How does a binder grip a surface built mostly from loops, where greasy side chains lie among charged groups and exposed backbone? Covering the nonpolar parts is generally favorable, but any polar group buried along the way loses its water and needs a new partner. That is the problem posed by this site on a Rieske domain-containing protein from Bergeyella cardium.

The target sequence is: MSCFPKQYINFNLDLNFPSYNSLQHAGNWLYIDIDGSGTKGVIIYNKGTEFKIYDRNAPHLCPDENTTLEVIRDSSGFNKIHCKKDNSEWLLETGEPLKNTQVPPKTYRYTFENNILTVYN

The binder is a nanobody, which starts as: QVQLVESGGGLVQPGGSLRLSCAASGFTISDYGLYWVRQAPGKGPEWLSHMYVVLNLKKYTDSVKGRFTISRDNAKNTLYLQMNSLKPDDTAVYYCVALDLSEDLVFYWGQGTQVTVSS

Here is the predicted structure of the unmutated complex.
């Protein structure tokens, strides 16, 4: 998408800190919105064997106040990524599109050593 | 190297059936999001079916729901599309598509196989 914001992603999280501690456990996720986490922050999800790091900008829409991606839990117990603008949805666990889009979320690389999660693009 | 090779297309009469196969190499298909997509002459691509990695969830677009079935054989590393009750409107090139769920969520496309439904 030509109007997707240019993101500079470069930050660390020390998962020993109480604010980030839950990310050590499979199935947990957090919103992270700090210096170096882009224009709308990121969603970080611990999949168990790896982390998934999703930009909170909708990948298929020009940014506005309704295009910040959020995590929801449906009645079936699945965690999904959801966009209010068009009710598009993705699976939190994989990033696979579920509804109203075929464009997956933008994701970021990371390293994880000594309980320090470093995220970059 | 990720490769997807479709086969099983051809000419079939209305009401007939056809089974498409997609042989995958260079990756394990059970780790990827899997799709069938078709493109009719003069039209944009139509995403027909998605087999999700999580919980073997399957979805179909309304135009094929009840007539087409997506399935896979993990031992043969092969994706299938069973097409029943075929109509002239099903005439298209059919593509197997795989979504790499790692880093950048990249799609890989096969070369396509032609399906023609005509009396």
């Amino acid at each position: 998408m030509s109007c997707f914001p240019k993101q500079y992603i470069n930050f660390n999280l020390d998962l020993n800190f109480p604010s980030y501690n839950s990310l050590q456990h499979a199935g947990n996720w957090l919103y992270i919105d700090i210096d170096g986490s882009g224009t709308k922050g990121v969603i970080i999800y611990n999949k168990g064997t790896e982390f998934k790091i999703y930009d909170r900008n909708a990948p298929h829409l020009c940014p506005d106040e309704n295009t910040t991606l959020e995590v929801i839990r449906d009645s079936s117990g699945f965690n999904k990524i959801h966009c209010k603008k068009d009710n598009s949805e993705w699976l939190l666990e994989t990033g696979e599109p579920l509804k109203n889009t075929q464009v997956p979320p933008k994701t970021y690389r990371y390293t994880f050593e000594n309980n320090i999660l470093t995220v970059y693009n | 190297q990720v490769q997807l090779v479709e086969s099983g297309g051809g000419l079939v009469q209305p009401g007939g059936s056809l089974r498409l196969s997609c042989a995958a190499s260079g990756f394990t298909i059970s780790d990827y999001g899997l799709y069938w997509v078709r493109q009719a002459p003069g039209k944009g691509p139509e995403w027909l079916s998605h087999m999700y990695v999580v919980l073997n969830l399957k979805k179909y677009t309304d135009s094929v729901k009840g007539r087409f079935t997506i399935s896979r054989d993990n031992a043969k590393n092969t994706l299938y599309l069973q097409m029943n009750s075929l109509k002239p409107d099903d005439t298209a090139v059919y593509y197997c598509v795989a979504l790499d769920l790692s880093e950048d969520l990249v799609f890989y496309w096969g070369q396509g196989t032609q399906v023609t439904v005509s009396s």

All structures and binding effects described here are computational estimates, and none has been tested at the bench. Residues are numbered sequentially along each chain, without an antibody numbering scheme. Each variant makes a replacement in the running best, initially the starting design, and is compared with it.

What does Y52W do in the binder's CDR2? Predicted binding is much weaker. The original tyrosine lies against the target's Leu91, Glu96 and Leu98 and hydrogen-bonds to the backbone of Pro97. With tryptophan, no reliable binding mode emerges, so its contacts are unknown. The larger ring system may fit poorly here, and it lacks tyrosine's hydroxyl.

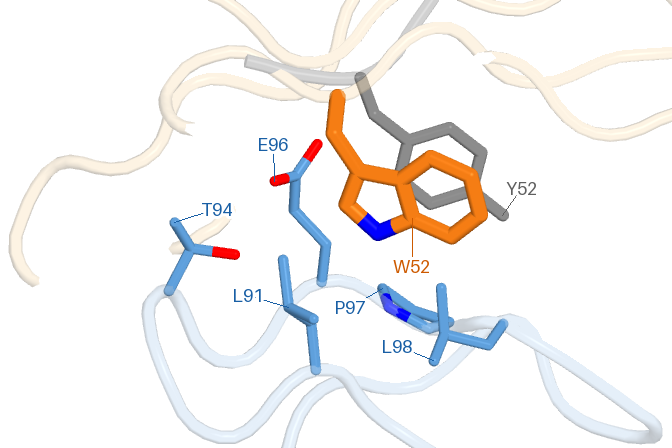
Y52W is shown near the target's Leu91, Glu96, Pro97 and Leu98, with the old side chain gray, the new one orange and target residues blue. Dashes in these pictures mark polar contacts in a single prediction; the text goes by what most predictions agree on, which may be fewer bonds.

How does L57M, further along CDR2, compare? The predicted effect is neutral. Leucine only grazes the target's Leu98, and methionine does likewise. Exchanging one nonpolar side chain for another seems to matter little at this edge of the interface, and the binder keeps Leu57.

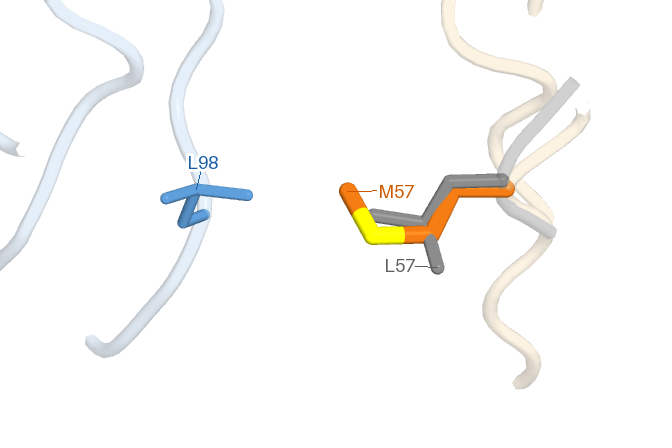
L57M is shown with the target's Leu98.

What happens with Y52R? This variant underperforms badly in silico, and its placement on the target is uncertain. Arginine might in principle pair with the target's Glu96, but it also brings a flexible, charged group to the spot where tyrosine covers the target's Leu91 and Leu98, plausibly a poor trade.

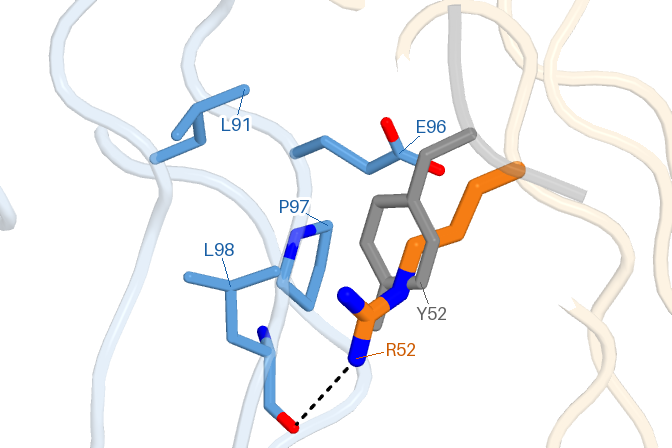
Y52R is shown among the target's Leu91, Glu96, Pro97 and Leu98.

What about Y52F, which removes just the hydroxyl? It is expected to reduce affinity. Phenylalanine keeps the ring but cannot make a side-chain hydrogen bond to the target's Pro97 backbone. The modeled complex is too uncertain to read, though the result suggests that a ring in this position benefits from a polar tip.

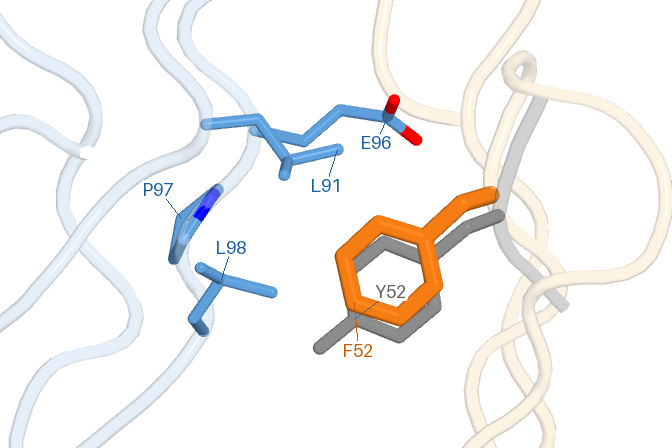
Y52F is shown beside the target's Leu91, Glu96, Pro97 and Leu98.

How does K59L fare, also in CDR2? The predicted effect is strongly negative. The binder's Lys59 hydrogen-bonds to the backbone of the target's Leu98, whereas the leucine variant yields no dependable complex. Leucine is shorter and has no side-chain donor, so losing that bond is a likely cause.

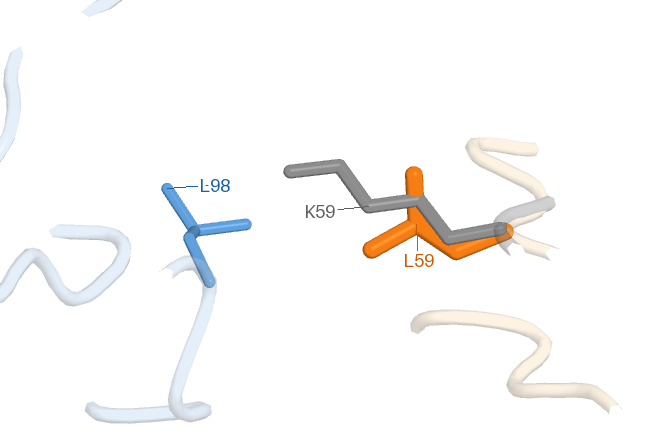
K59L is shown with the target's Leu98.

What follows from Y52A, which trims the side chain to a methyl group? Predicted binding is about the same. Alanine only brushes the target's Leu91 and Glu96, but other binder residues adjust. Tyr35 now hydrogen-bonds to the target's Pro97 backbone and Val54 meets the target's Phe78, while Leu55 loses Phe78 and Leu105 loses the target's Pro105.

One reading is that a very small residue leaves room for Tyr35 to take over the polar role, which bulkier replacements may prevent. With no net gain, Tyr52 stays.

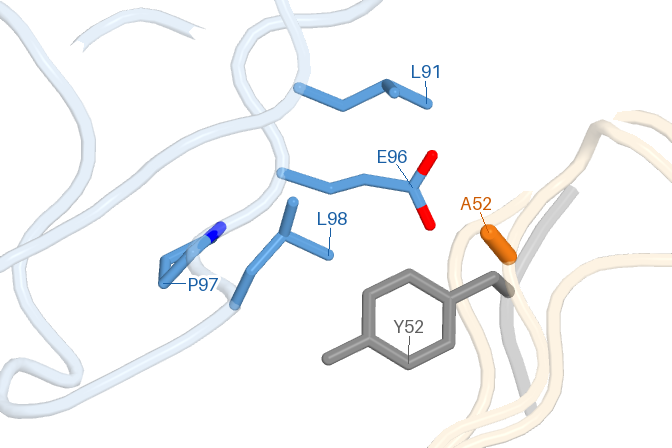
Y52A is shown with the target's Leu91, Glu96, Pro97 and Leu98.

And Y52L, with a medium-sized aliphatic side chain? It underperforms in silico, without settling into a trustworthy binding geometry. Leucine is chemically suited to the target's Leu91 and Leu98, but it cannot reproduce tyrosine's bond to the Pro97 backbone and may be too large to allow the adjustment seen with alanine.

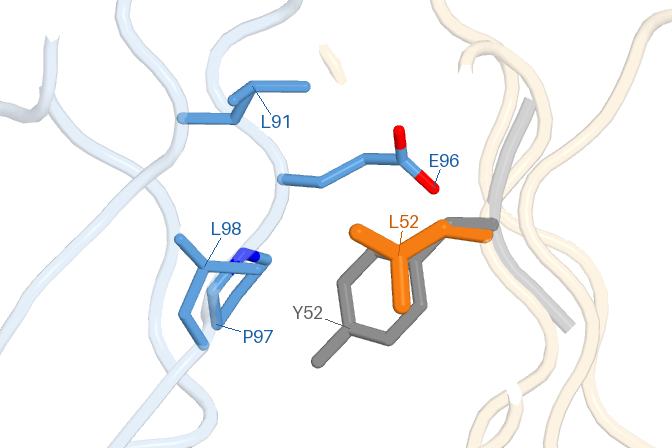
Y52L is shown near the target's Leu91, Glu96, Pro97 and Leu98.

What is the effect of E103G in CDR3? Predicted binding is stronger, and this variant becomes the running best. The binder's glutamate rests against the target's Arg109 and forms a salt bridge with it, while its backbone hydrogen-bonds to the target's Thr107. Glycine retains only the backbone bond.

The contacts do not explain the gain. An exposed salt bridge can be worth little, since both charges are already well served by water, and glycine may let the loop sit more comfortably.

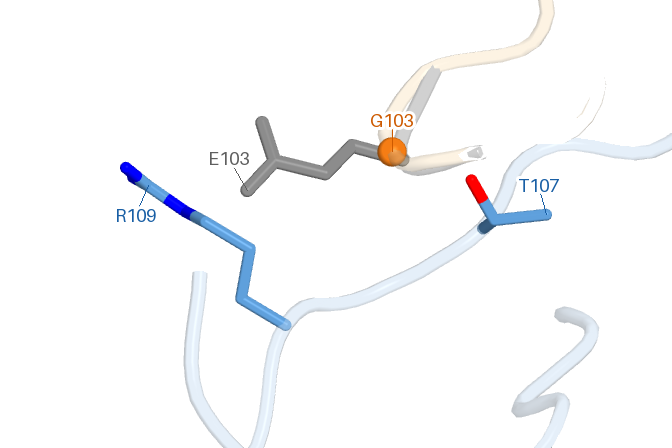
E103G is shown with the target's Thr107 and Arg109.

How does the neighboring replacement D104N perform? The predicted effect is negative. Aspartate and asparagine both make only glancing contact with the target's Thr107, and the binder's Val54 even gains contact with the target's Leu91. Nothing in these contacts accounts for the loss, although the charge might help shape CDR3. Asp104 is retained.

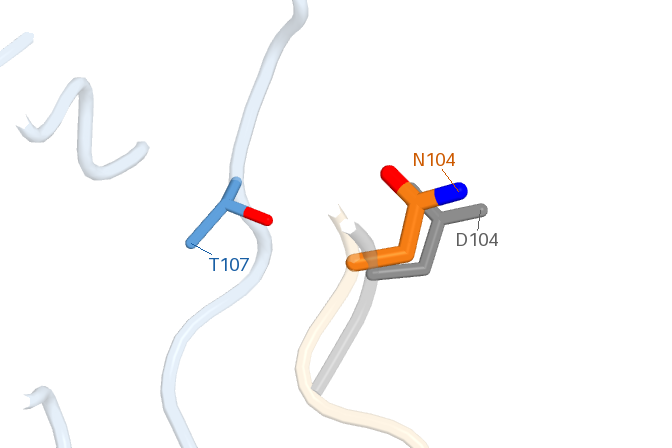
D104N is shown beside the target's Thr107.

What does L105G do in the same loop? It is expected to reduce affinity sharply. The binder's Leu105 covers the target's Pro104, Pro105 and Thr107, and with glycine no credible complex is obtained. Proline rings offer nonpolar surface, so removing the side chain probably sacrifices useful burial and may also loosen the loop.

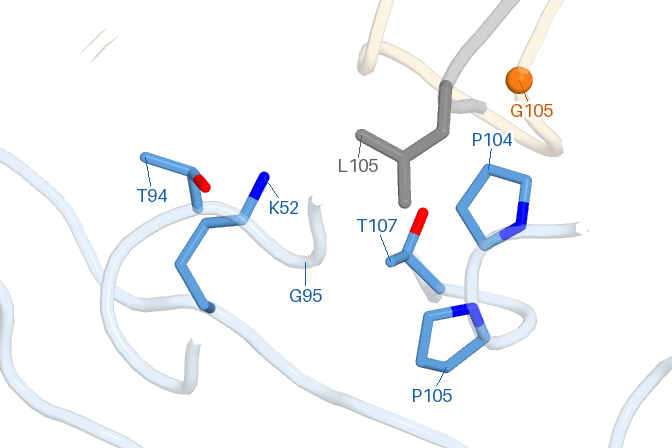
L105G is shown with target residues including Pro104, Pro105 and Thr107.

Where does Y35F, in CDR1, lead? It outperforms the running best in silico and takes its place. The binder's Tyr35 lightly touches the target's Pro97 and Gln102, and phenylalanine keeps only the faint contact with Gln102. No new interaction explains the improvement. With Tyr52 already bonded to the target's Pro97 backbone, the hydroxyl of Tyr35 may be a partly buried polar group with no partner.

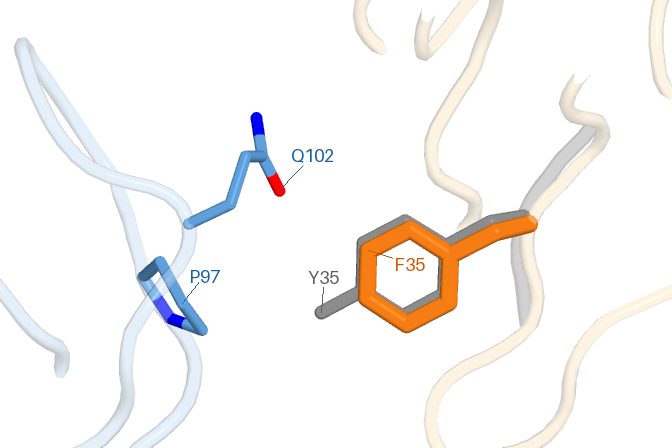
Y35F is shown near the target's Pro97 and Gln102.

How does L105M compare? Predicted binding is essentially unchanged. Like leucine, methionine sits against the target's Pro104 and Thr107, but it exchanges contact with Pro105 for Gly95. Alongside the glycine result, this suggests that the position needs nonpolar bulk and allows some freedom of shape. The binder keeps Leu105.

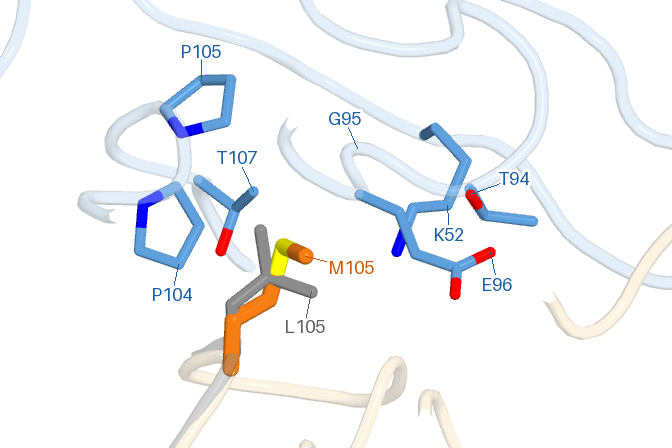
L105M is shown with target residues including Gly95, Pro104, Pro105 and Thr107.

What comes of L55F in CDR2? It is expected to enhance affinity and is carried forward as the running best. Leucine contacts the target's Phe78, while phenylalanine reaches both Phe78 and Leu91. The binder's Val54 also picks up contact with the target's Glu93. The broader ring probably covers this hydrophobic patch more fully.

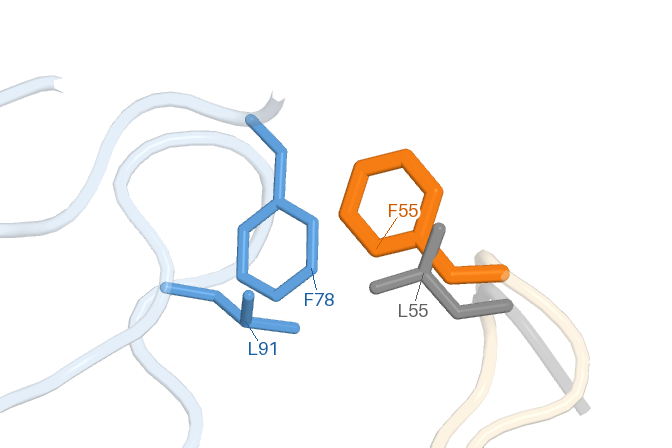
L55F is shown with the target's Phe78 and Leu91.

What happens with L101K in CDR3? Predicted binding is far weaker, and the variant cannot be placed on the target with any assurance. The binder's Leu101 nestles against the target's Thr94 and Glu96, and its backbone hydrogen-bonds to the target's Lys52. Although Glu96 offers an opposite charge, lysine may be costly to bury here and could be repelled by that target lysine.

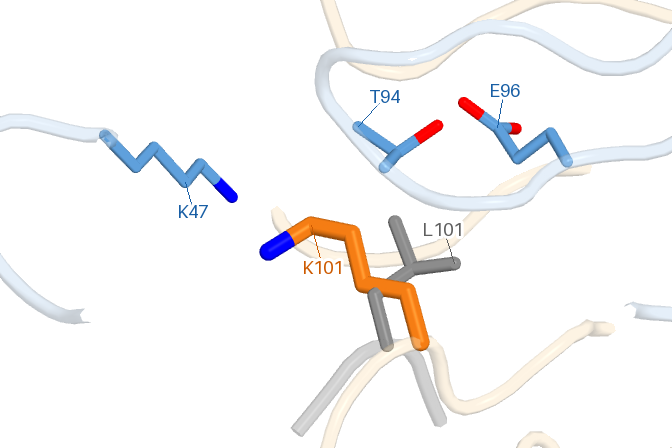
L101K is shown near the target's Lys47, Thr94 and Glu96.

How does Y52I behave in the updated design? The predicted effect is strongly negative. Here tyrosine contacts the target's Leu91, Glu96, Pro97 and Leu98 and bonds to the Pro97 backbone, whereas isoleucine retains only Leu98. The binder's Val54 also loses the target's Glu93 and Thr94, and its Phe55 loses Leu91. A side chain that branches close to the backbone appears to unsettle this whole stretch of CDR2.

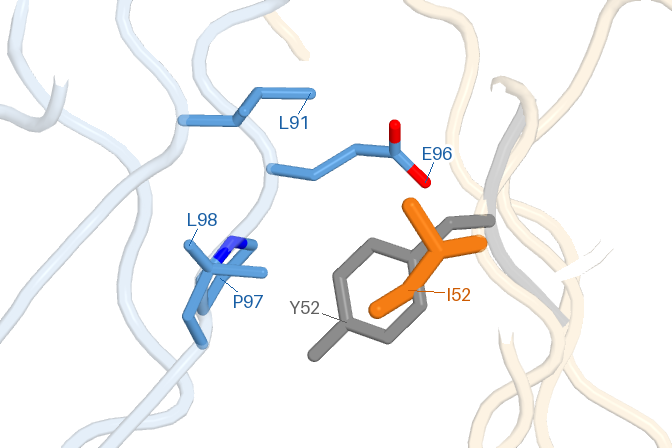
Y52I is shown among the target's Leu91, Glu96, Pro97 and Leu98.

What does Y52R give now that the binder carries Y35F/L55F/E103G? It again underperforms by a wide margin in silico, with no convincing arrangement on the target. The intervening replacements do not appear to make a charged side chain any better a substitute for tyrosine's ring and its bond to the target's Pro97 backbone.

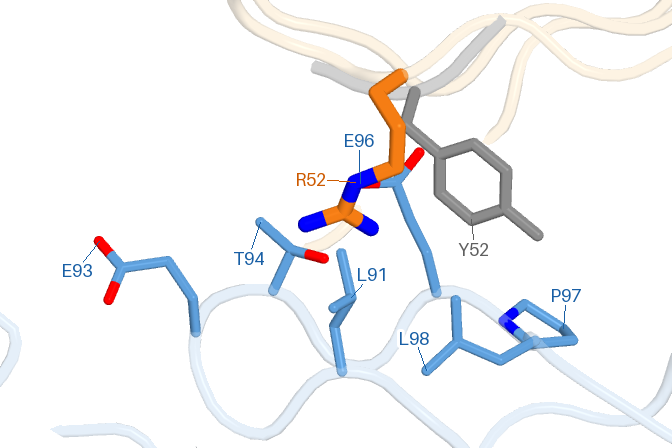
The Y52R variant is laid onto the earlier design's pose, with target residues including Leu91, Glu96, Pro97 and Leu98.

What is the result of G103L in CDR3? It is expected to reduce affinity greatly. Leucine preserves glycine's backbone hydrogen bond to the target's Thr107 and adds contact with Arg109, so the contacts alone do not explain the drop. An aliphatic side chain may be a poor neighbor for the charged arginine, or may strain the loop.

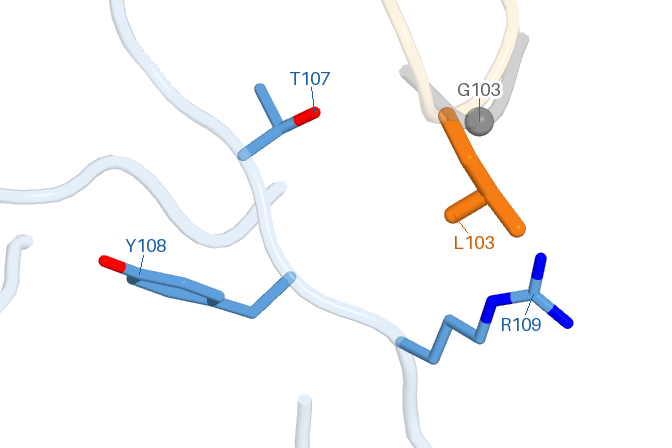
G103L is shown with the target's Thr107, Tyr108 and Arg109.

How does G103Y fare at the same position? Predicted binding stays about level, and glycine remains. Tyrosine also keeps the backbone bond to the target's Thr107 and lies against Arg109. Size alone therefore cannot explain the leucine result. An aromatic face can interact favorably with arginine, which may offset whatever is lost by giving up glycine.

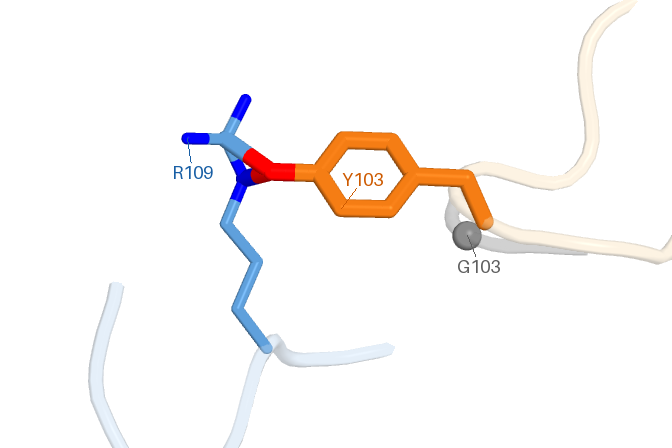
G103Y is shown beside the target's Arg109.

The best design overall carries Y35F/L55F/E103G. Its predicted binding is much stronger than that of the starting design, and its interface is modeled with confidence.

Its sequence is: QVQLVESGGGLVQPGGSLRLSCAASGFTISDYGLFWVRQAPGKGPEWLSHMYVVFNLKKYTDSVKGRFTISRDNAKNTLYLQMNSLKPDDTAVYYCVALDLSGDLVFYWGQGTQVTVSS

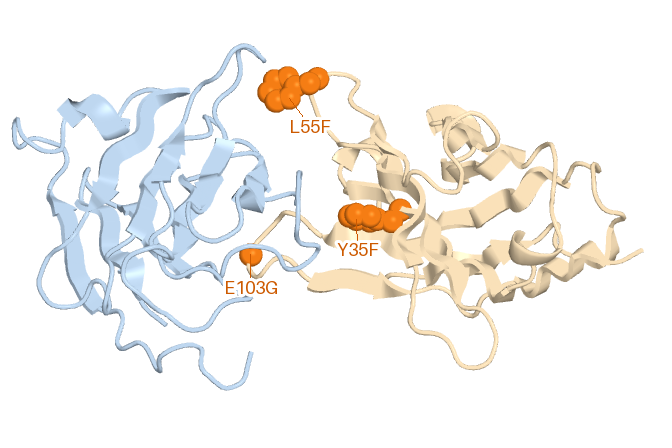
The whole final complex is shown with the target pale blue, the binder pale orange and the side chains that differ from the start as orange spheres.

For this target, the predictions favor nonpolar coverage combined with hydrogen bonds to exposed backbone. In CDR2, that means tyrosine at binder position 52, against the target's Leu91 and Glu96 to Leu98, lysine at 59 to reach the Leu98 backbone, and phenylalanine at 55 over Phe78 and Leu91. Alanine also serves at 52, but was tried only with Tyr35 present. Alongside Tyr52, phenylalanine is preferred at 35.

In CDR3, the predictions favor leucine at 101 against the target's Thr94 and Glu96, and leucine or methionine at 105 over Pro104 and Thr107. Position 103 bonds to Thr107 through its backbone and does best with glycine or tyrosine, while 104 prefers aspartate to asparagine. The final model also has the binder's His50 and Val53 backbone hydrogen-bonding to the target's Glu96, Trp47 against Gln102, and Leu99 and Phe107 against Pro104, though these positions were never varied.

The predictions argue against the other sizable side chains tried at 52, leucine at 59 or 103, lysine at 101 and glycine at 105. They also caution against judging a replacement by its contacts alone, since the salt bridge to the target's Arg109 is dispensable in these models and touching more of the target does not always strengthen predicted binding.